Mutating a nanobody against an archaeal acylphosphatase

The surface this nanobody covered was a mostly helical patch, with one charged and partly greasy stretch, one stretch rich in glycine and alanine, and the chain's N-terminus at the edge. The target was an acylphosphatase from a Candidatus Woesearchaeota archaeon. Every structure and binding outcome here was computed, and none comes from an experiment.

Target sequence: MKTEKTVKILVKGKVQGVFFRANVRKKALELGLVGYAKNLENGDVEVVAQGGGAAILALEDFIRSSPGASAVEEMSRMEHAGAFSSFDAY

Starting nanobody: QVQLQESGGGLVQAGGSLRLSCAASGNPRANGVLGWYRQAPGKEREFVAAILPKDDTDYADSVKGRFTISRDNAKNTVYLQMNSLKPEDTAVYYCASVADDYWGQGTQVTVSS

Numbering runs straight along each chain, without an antibody numbering scheme. In the starting model, the target's Ala54 lay against the binder's framework residues Tyr37 and Trp103 and against Val98 of CDR3. Tyr37 also hydrogen-bonded to the Ala54 backbone and touched the target's Leu57, while Val98 reached Ala55. The binder's Phe47 rested on the target's Ala58 and Asp61, Asp58 in CDR2 formed a salt bridge with the target's Lys27, and Asp101 in CDR3 sat by the target's Gly52. Each round tried one mutation on the best design so far.

Round 1 was D101F, and according to the prediction this variant bound far worse than the starting design. Besides resting against Gly52, the binder's Asp101 had hydrogen-bonded to the backbone of the target's Gly53 and Ala54. Backbone NH groups near the start of a helix often lack partners, and a carboxylate suits them well. A phenyl ring cannot take over that job, which probably explains why the variant had no reliable placement on the target.

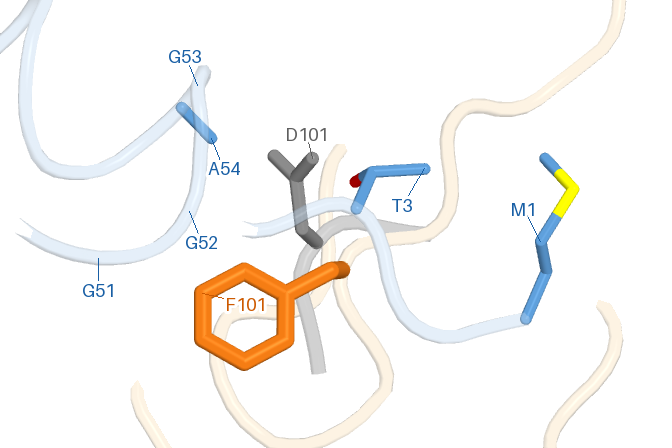
D101F laid onto the earlier pose near the target's Gly52, Gly53 and Ala54, with the old side chain gray, the new one orange and target residues blue. Only one of the repeated predictions is pictured each time, with dashes for its possible hydrogen bonds; the text follows the consensus of the predictions, so the two can differ.

Round 2, D101Q: predicted binding deteriorated sharply versus the starting design. Glutamine can accept hydrogen bonds, but it is longer than aspartate and uncharged. The model could not settle on a binding mode, suggesting that polarity alone was not enough at the Gly53 and Ala54 backbone.

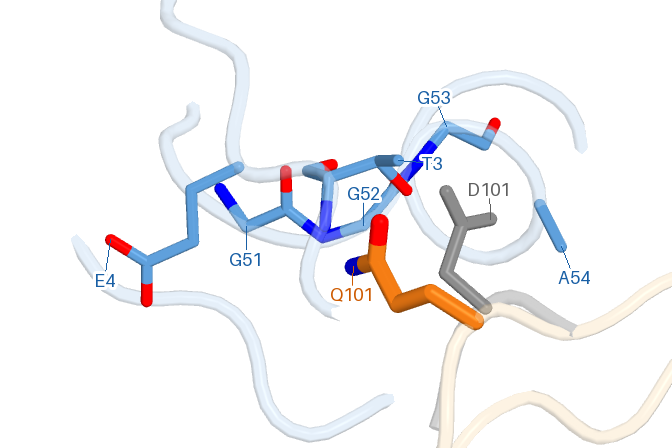
D101Q laid onto the earlier pose, with the target's Thr3, Gly52, Gly53 and Ala54.

Per the model, binding after D101N in round 3 moved steeply downward. Asparagine is nearly the same size and shape as aspartate, yet it too left the complex uncertain. Replacing one oxygen with an NH2 removes the charge and turns an acceptor into a donor, so I would infer that this site wanted the carboxylate itself.

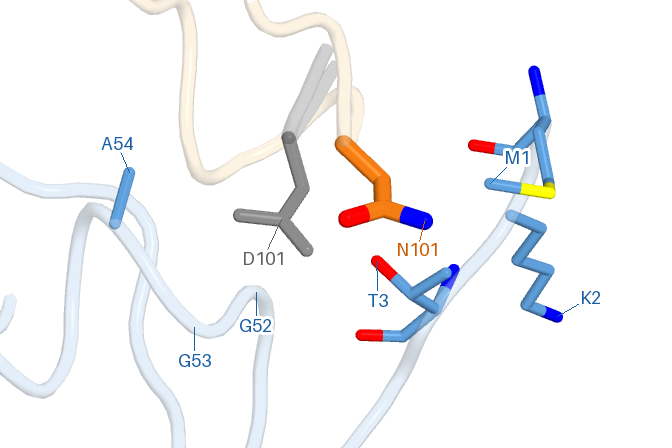
D101N laid onto the earlier pose, with the target's Gly52, Gly53, Ala54 and N-terminal residues.

Round 4 tried Y59F, which was predicted to bind far worse than the starting design. Tyr59 in CDR2 had only grazed the target's Asp61, and the mutation removed just its hydroxyl, yet no dependable pose remained. The contacts don't explain so large a drop.

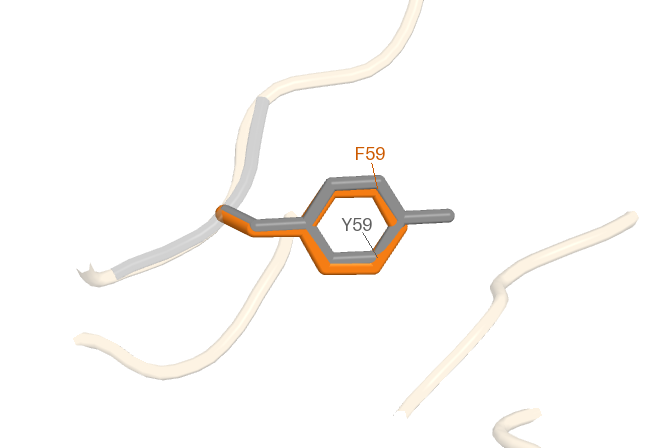
Y59F laid onto the earlier pose, with no target residue close enough to draw.

Round 5, A96L: computed binding fell far below that of the starting design. Ala96, at the base of CDR3, had made slight contact with the target's Ala54, which was already surrounded by other binder side chains. Leucine may have been too much for that space, though the variant's placement was too uncertain to show a clash.

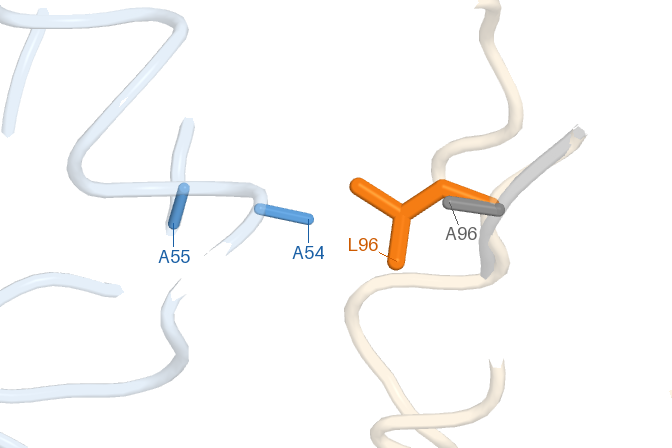
A96L laid onto the earlier pose, beside the target's Ala54 and Ala55.

With D101G in round 6, modelled binding again moved a long way downward. Glycine offered nothing to replace the aspartate's hydrogen bonds to Gly53 and Ala54, and no trustworthy complex emerged. Since glycine takes up no extra room, crowding could hardly be the whole story at this position.

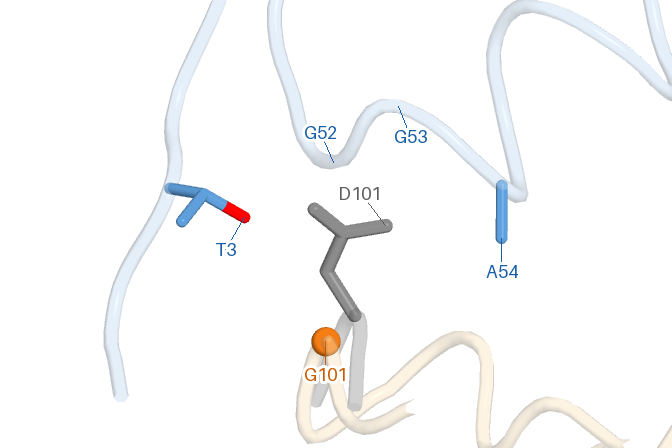
D101G laid onto the earlier pose, with the target's Thr3, Gly52, Gly53 and Ala54.

According to the prediction, the D101E variant of round 7 bound worse than the starting design. Glutamate kept the carboxylate but carried it one carbon farther out. The loss was milder than with the uncharged replacements, which fit a preference for an acid beside the Gly53 and Ala54 backbone. The pose was still uncertain, so I could not say whether the hydrogen bonds survived.

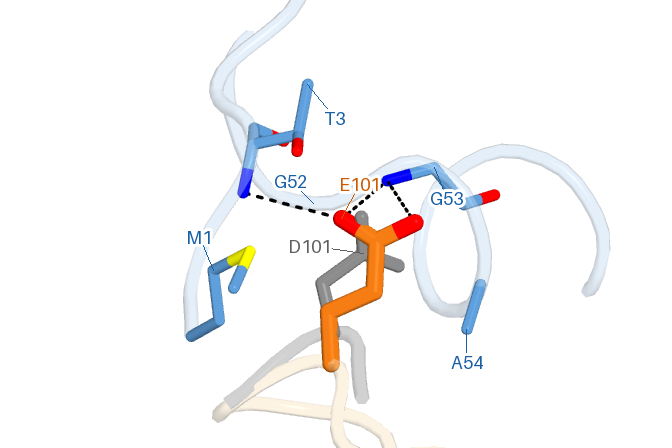
D101E shown with the target's Thr3, Gly52, Gly53 and Ala54.

Round 8, L52Q: predicted binding deteriorated badly versus the starting design. Leu52 in CDR2 had brushed the target's Lys27 and Glu30. Glutamine might look like a natural partner for those charged residues, but the model found no convincing way to place the variant. Possibly this position needed a nonpolar side chain, even with so little direct contact.

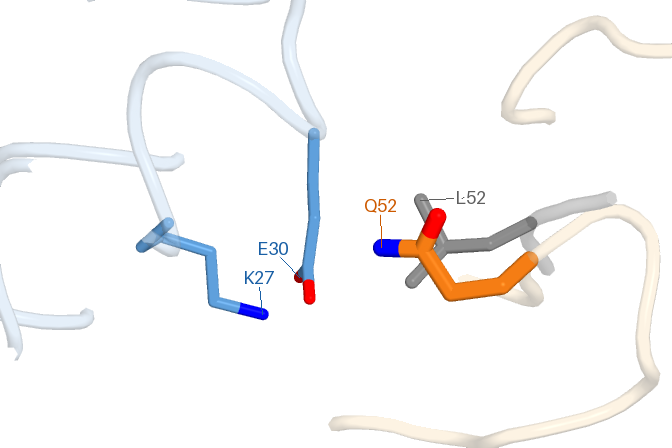
L52Q shown with the target's Lys27 and Glu30.

Per the model, binding after A96F in round 9 dropped far below the starting level. The alanine's light touch on the target's Ala54 gave way to an unresolved binding mode, as it had with leucine. That pointed again to limited room at the base of CDR3.

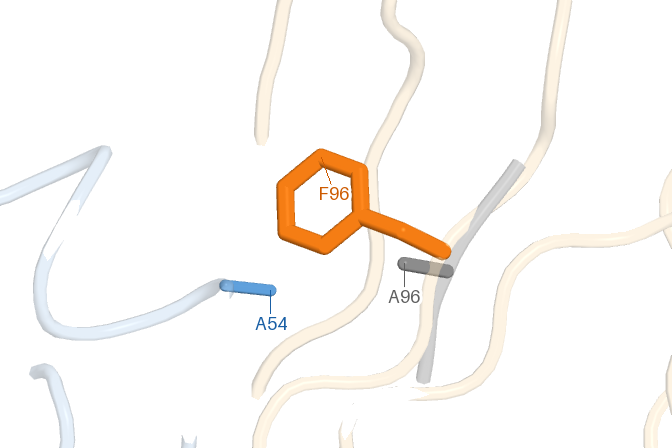
A96F shown with the target's Ala54.

Round 10 tried D56K, and this variant was predicted to bind far better than the starting design. Asp56 in CDR2 had made no lasting contact with the target, whereas Lys56 formed a salt bridge with the target's Glu30. It also came close to the target's Lys27, a like charge, but the new pairing apparently outweighed that cost. Removing an acid from the neighborhood of Glu30 may have helped too. D56K was carried forward as the best design so far.

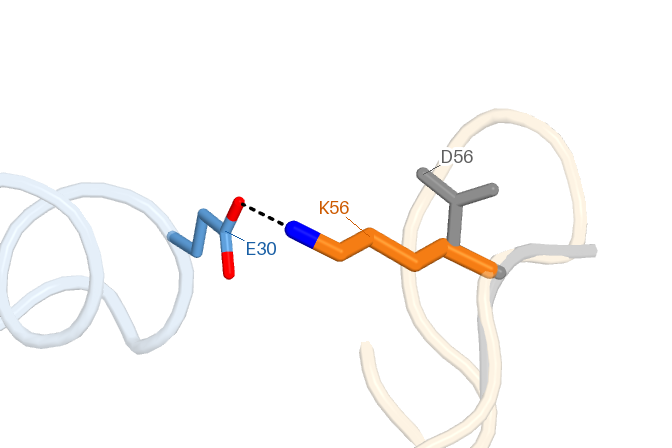
D56K shown with the target's Glu30.

Round 11, L52G: computed binding deteriorated versus the best design so far. The leucine's marginal contact with the target's Lys27 and Glu30 disappeared, and glycine made no steady contact in its place. Together with the glutamine result, this suggested that nonpolar bulk was useful here.

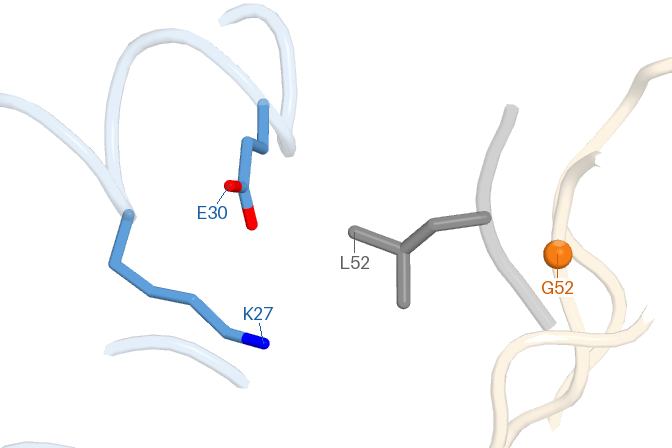
L52G shown with the target's Lys27 and Glu30.

In round 12, modelled binding after A96G moved sharply downward from the best design so far. Taking away the methyl group next to the target's Ala54 left the pose unreliable, just as enlarging it had. Alanine seemed to be the size that fitted, although glycine may also have loosened the base of CDR3.

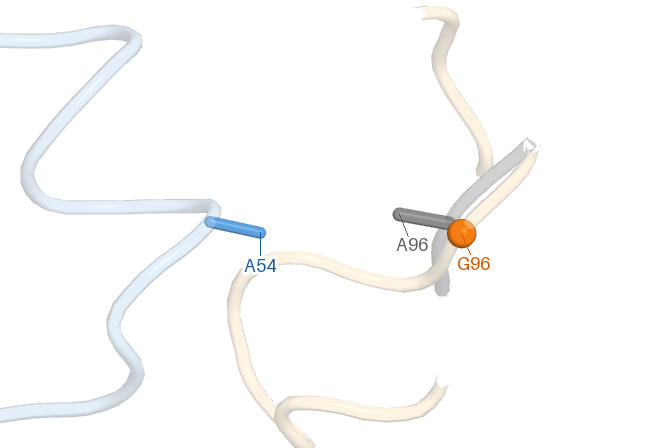
A96G laid onto the earlier pose, beside the target's Ala54.

According to the prediction, the D100L variant of round 13 bound far worse than the best design so far. Asp100 in CDR3 had only just reached the target's Lys2. Leucine found no steady partner, and the binder shifted on the target. So faint a contact doesn't account for the result, but a hydrophobic residue may have unsettled the loop next to Asp101.

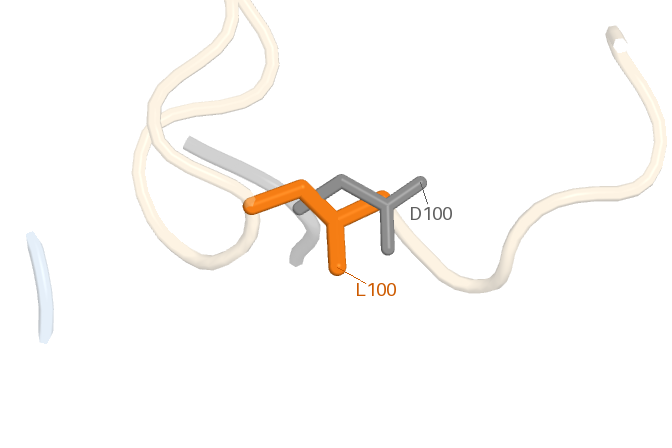
D100L with the old binder laid onto the new pose and no target residue close enough to draw.

Round 14, D58Y: predicted binding deteriorated versus the best design so far. The binder's Asp58 had formed a salt bridge with the target's Lys27, and tyrosine merely lay against that lysine. A ring can cover a lysine's carbon chain, but that appeared to be a poor trade for the charge pair. The acid may also have eased the repulsion between Lys27 and the binder's Lys56.

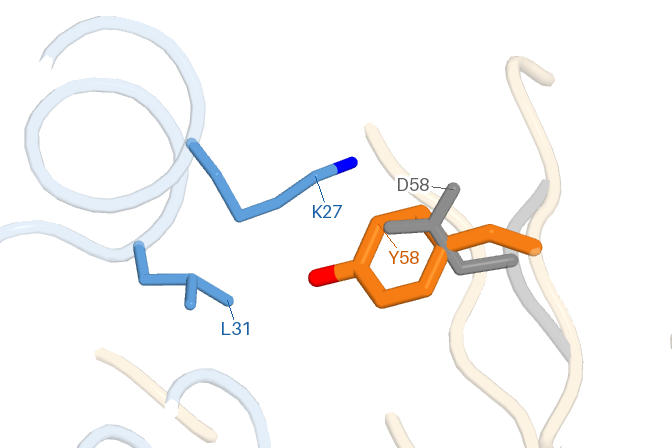
D58Y shown with the target's Lys27 and Leu31.

Per the model, binding after V33Y in round 15 fell far below that of the best design so far. Val33 in CDR1 had been in slight contact with the target's Glu30, and with tyrosine the binder could not be placed with any assurance. The ring may have been too large, but one substitution and an uncertain pose could not settle that.

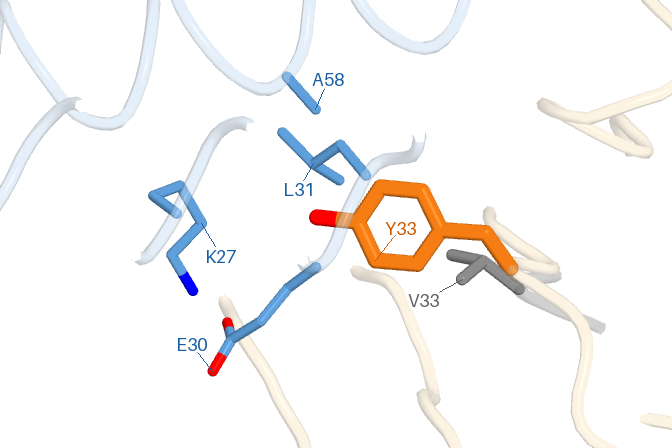
V33Y laid onto the earlier pose, with the target's Lys27, Glu30, Leu31 and Ala58.

Round 16 tried L52F, which was predicted to bind better than the best design so far. Where leucine had only skimmed the target's Lys27 and Glu30, phenylalanine settled against Glu30 and Leu31. The ring presumably covered the leucine and the carbon portion of the glutamate, a reading that also fit the losses with polar glutamine and tiny glycine. The best design so far now carried D56K+L52F.

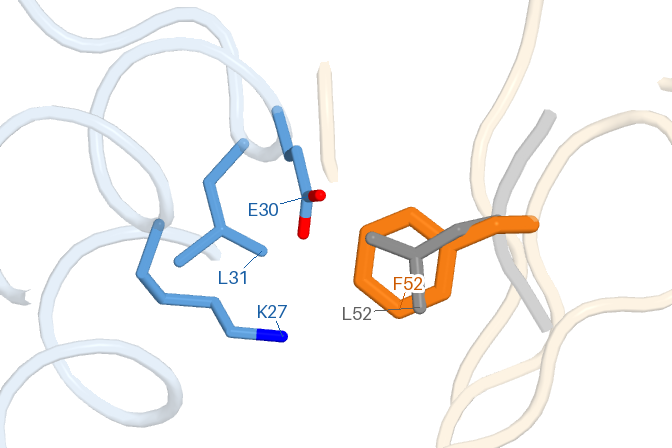
L52F shown with the target's Lys27, Glu30 and Leu31.

Round 17, D101E once more: predicted binding held roughly steady versus the best design so far. This time glutamate kept the hydrogen bonds to the backbone of the target's Gly53 and Ala54, and it rested against Gly53 as well as Gly52. The same mutation had cost something in round 7, so perhaps the altered CDR2 now steadied the binder enough to tolerate the longer acid. With no gain, Asp101 stayed.

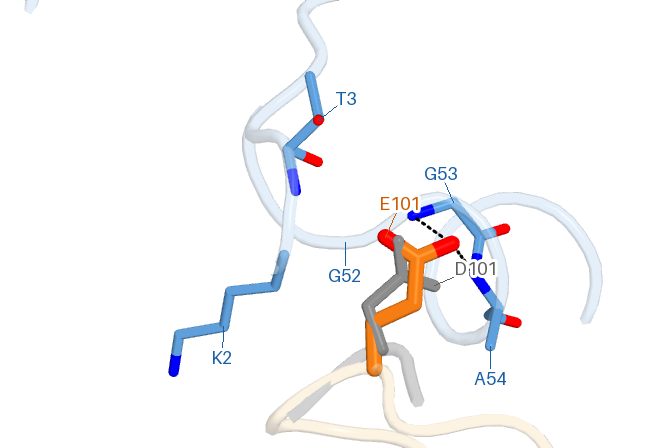
D101E shown with the target's Lys2, Thr3, Gly52, Gly53 and Ala54.

With A99K in round 18, modelled binding moved upward relative to the best design so far. Ala99 in CDR3 had hardly reached the target's Leu31, while lysine lay against it. No salt bridge appeared, so the likely benefit came from lysine's long carbon chain covering the leucine. The mutation was kept, giving D56K+L52F+A99K.

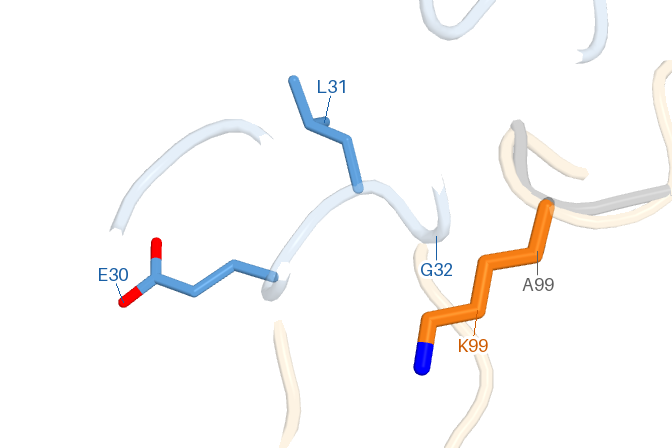
A99K shown with the target's Glu30, Leu31 and Gly32.

According to the prediction, the D100N variant of round 19 bound about as well as the best design so far. Asparagine lost the aspartate's faint contact with the target's Lys2 at no evident cost, so the charge seemed dispensable here. Set beside D100L, this suggested that a small polar residue was enough, although the two were tried on different backgrounds. Asp100 was retained.

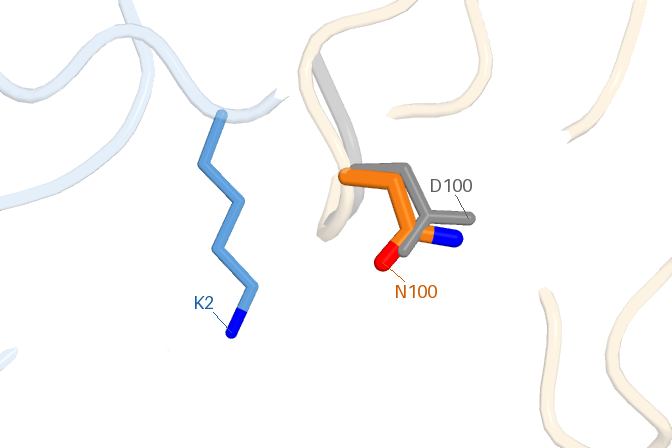
D100N shown with the target's Lys2.

The best design overall was D56K+L52F+A99K, with a confidently modelled interface and predicted binding far better than the starting design's. It kept the original main contacts and added those around the target's Glu30 and Leu31. Its model also showed a salt bridge between the binder's unmutated Glu44 and the target's Arg77, which I could not assign to any one mutation.

Final nanobody: QVQLQESGGGLVQAGGSLRLSCAASGNPRANGVLGWYRQAPGKEREFVAAIFPKDKTDYADSVKGRFTISRDNAKNTVYLQMNSLKPEDTAVYYCASVKDDYWGQGTQVTVSS

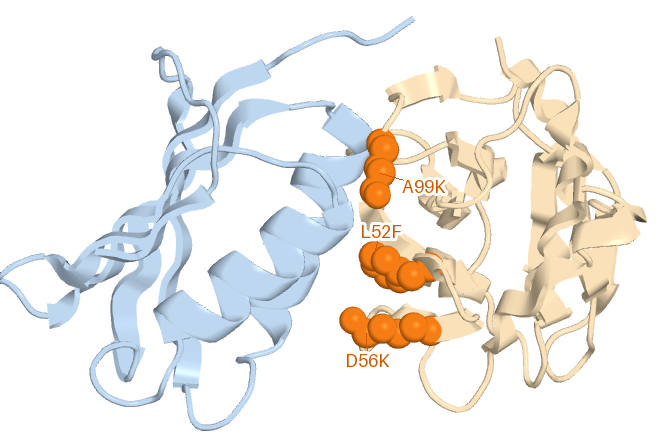
The whole final complex, with the target pale blue, the binder pale orange and the side chains that differ from the start as orange spheres.

For this target, the predictions favored a carboxylate at binder position 101 to meet the backbone of Gly53 and Ala54. Aspartate was the safer choice, and glutamate matched it only in the improved background. Around the target's Ala54, they favored keeping alanine at binder position 96. Tyr37, Phe47, Val98 and Trp103 supplied the surrounding nonpolar contact, though they were never varied. On the other helical stretch, the predictions favored an acid at binder position 58 for Lys27, a lysine at 56 for Glu30, a phenylalanine at 52 over Glu30 and Leu31, and a long side chain such as lysine at 99 against Leu31.

They argued against uncharged residues at binder position 101, larger or smaller ones at 96, glutamine or glycine at 52, leucine at 100, tyrosine at 33 or 58, and removing the hydroxyl of Tyr59. All the predicted gains came from giving lightly engaged positions a partner in Glu30 or Leu31, but several other lightly engaged positions tolerated change poorly, so a faint contact should not be taken as a sign that a residue is free to replace.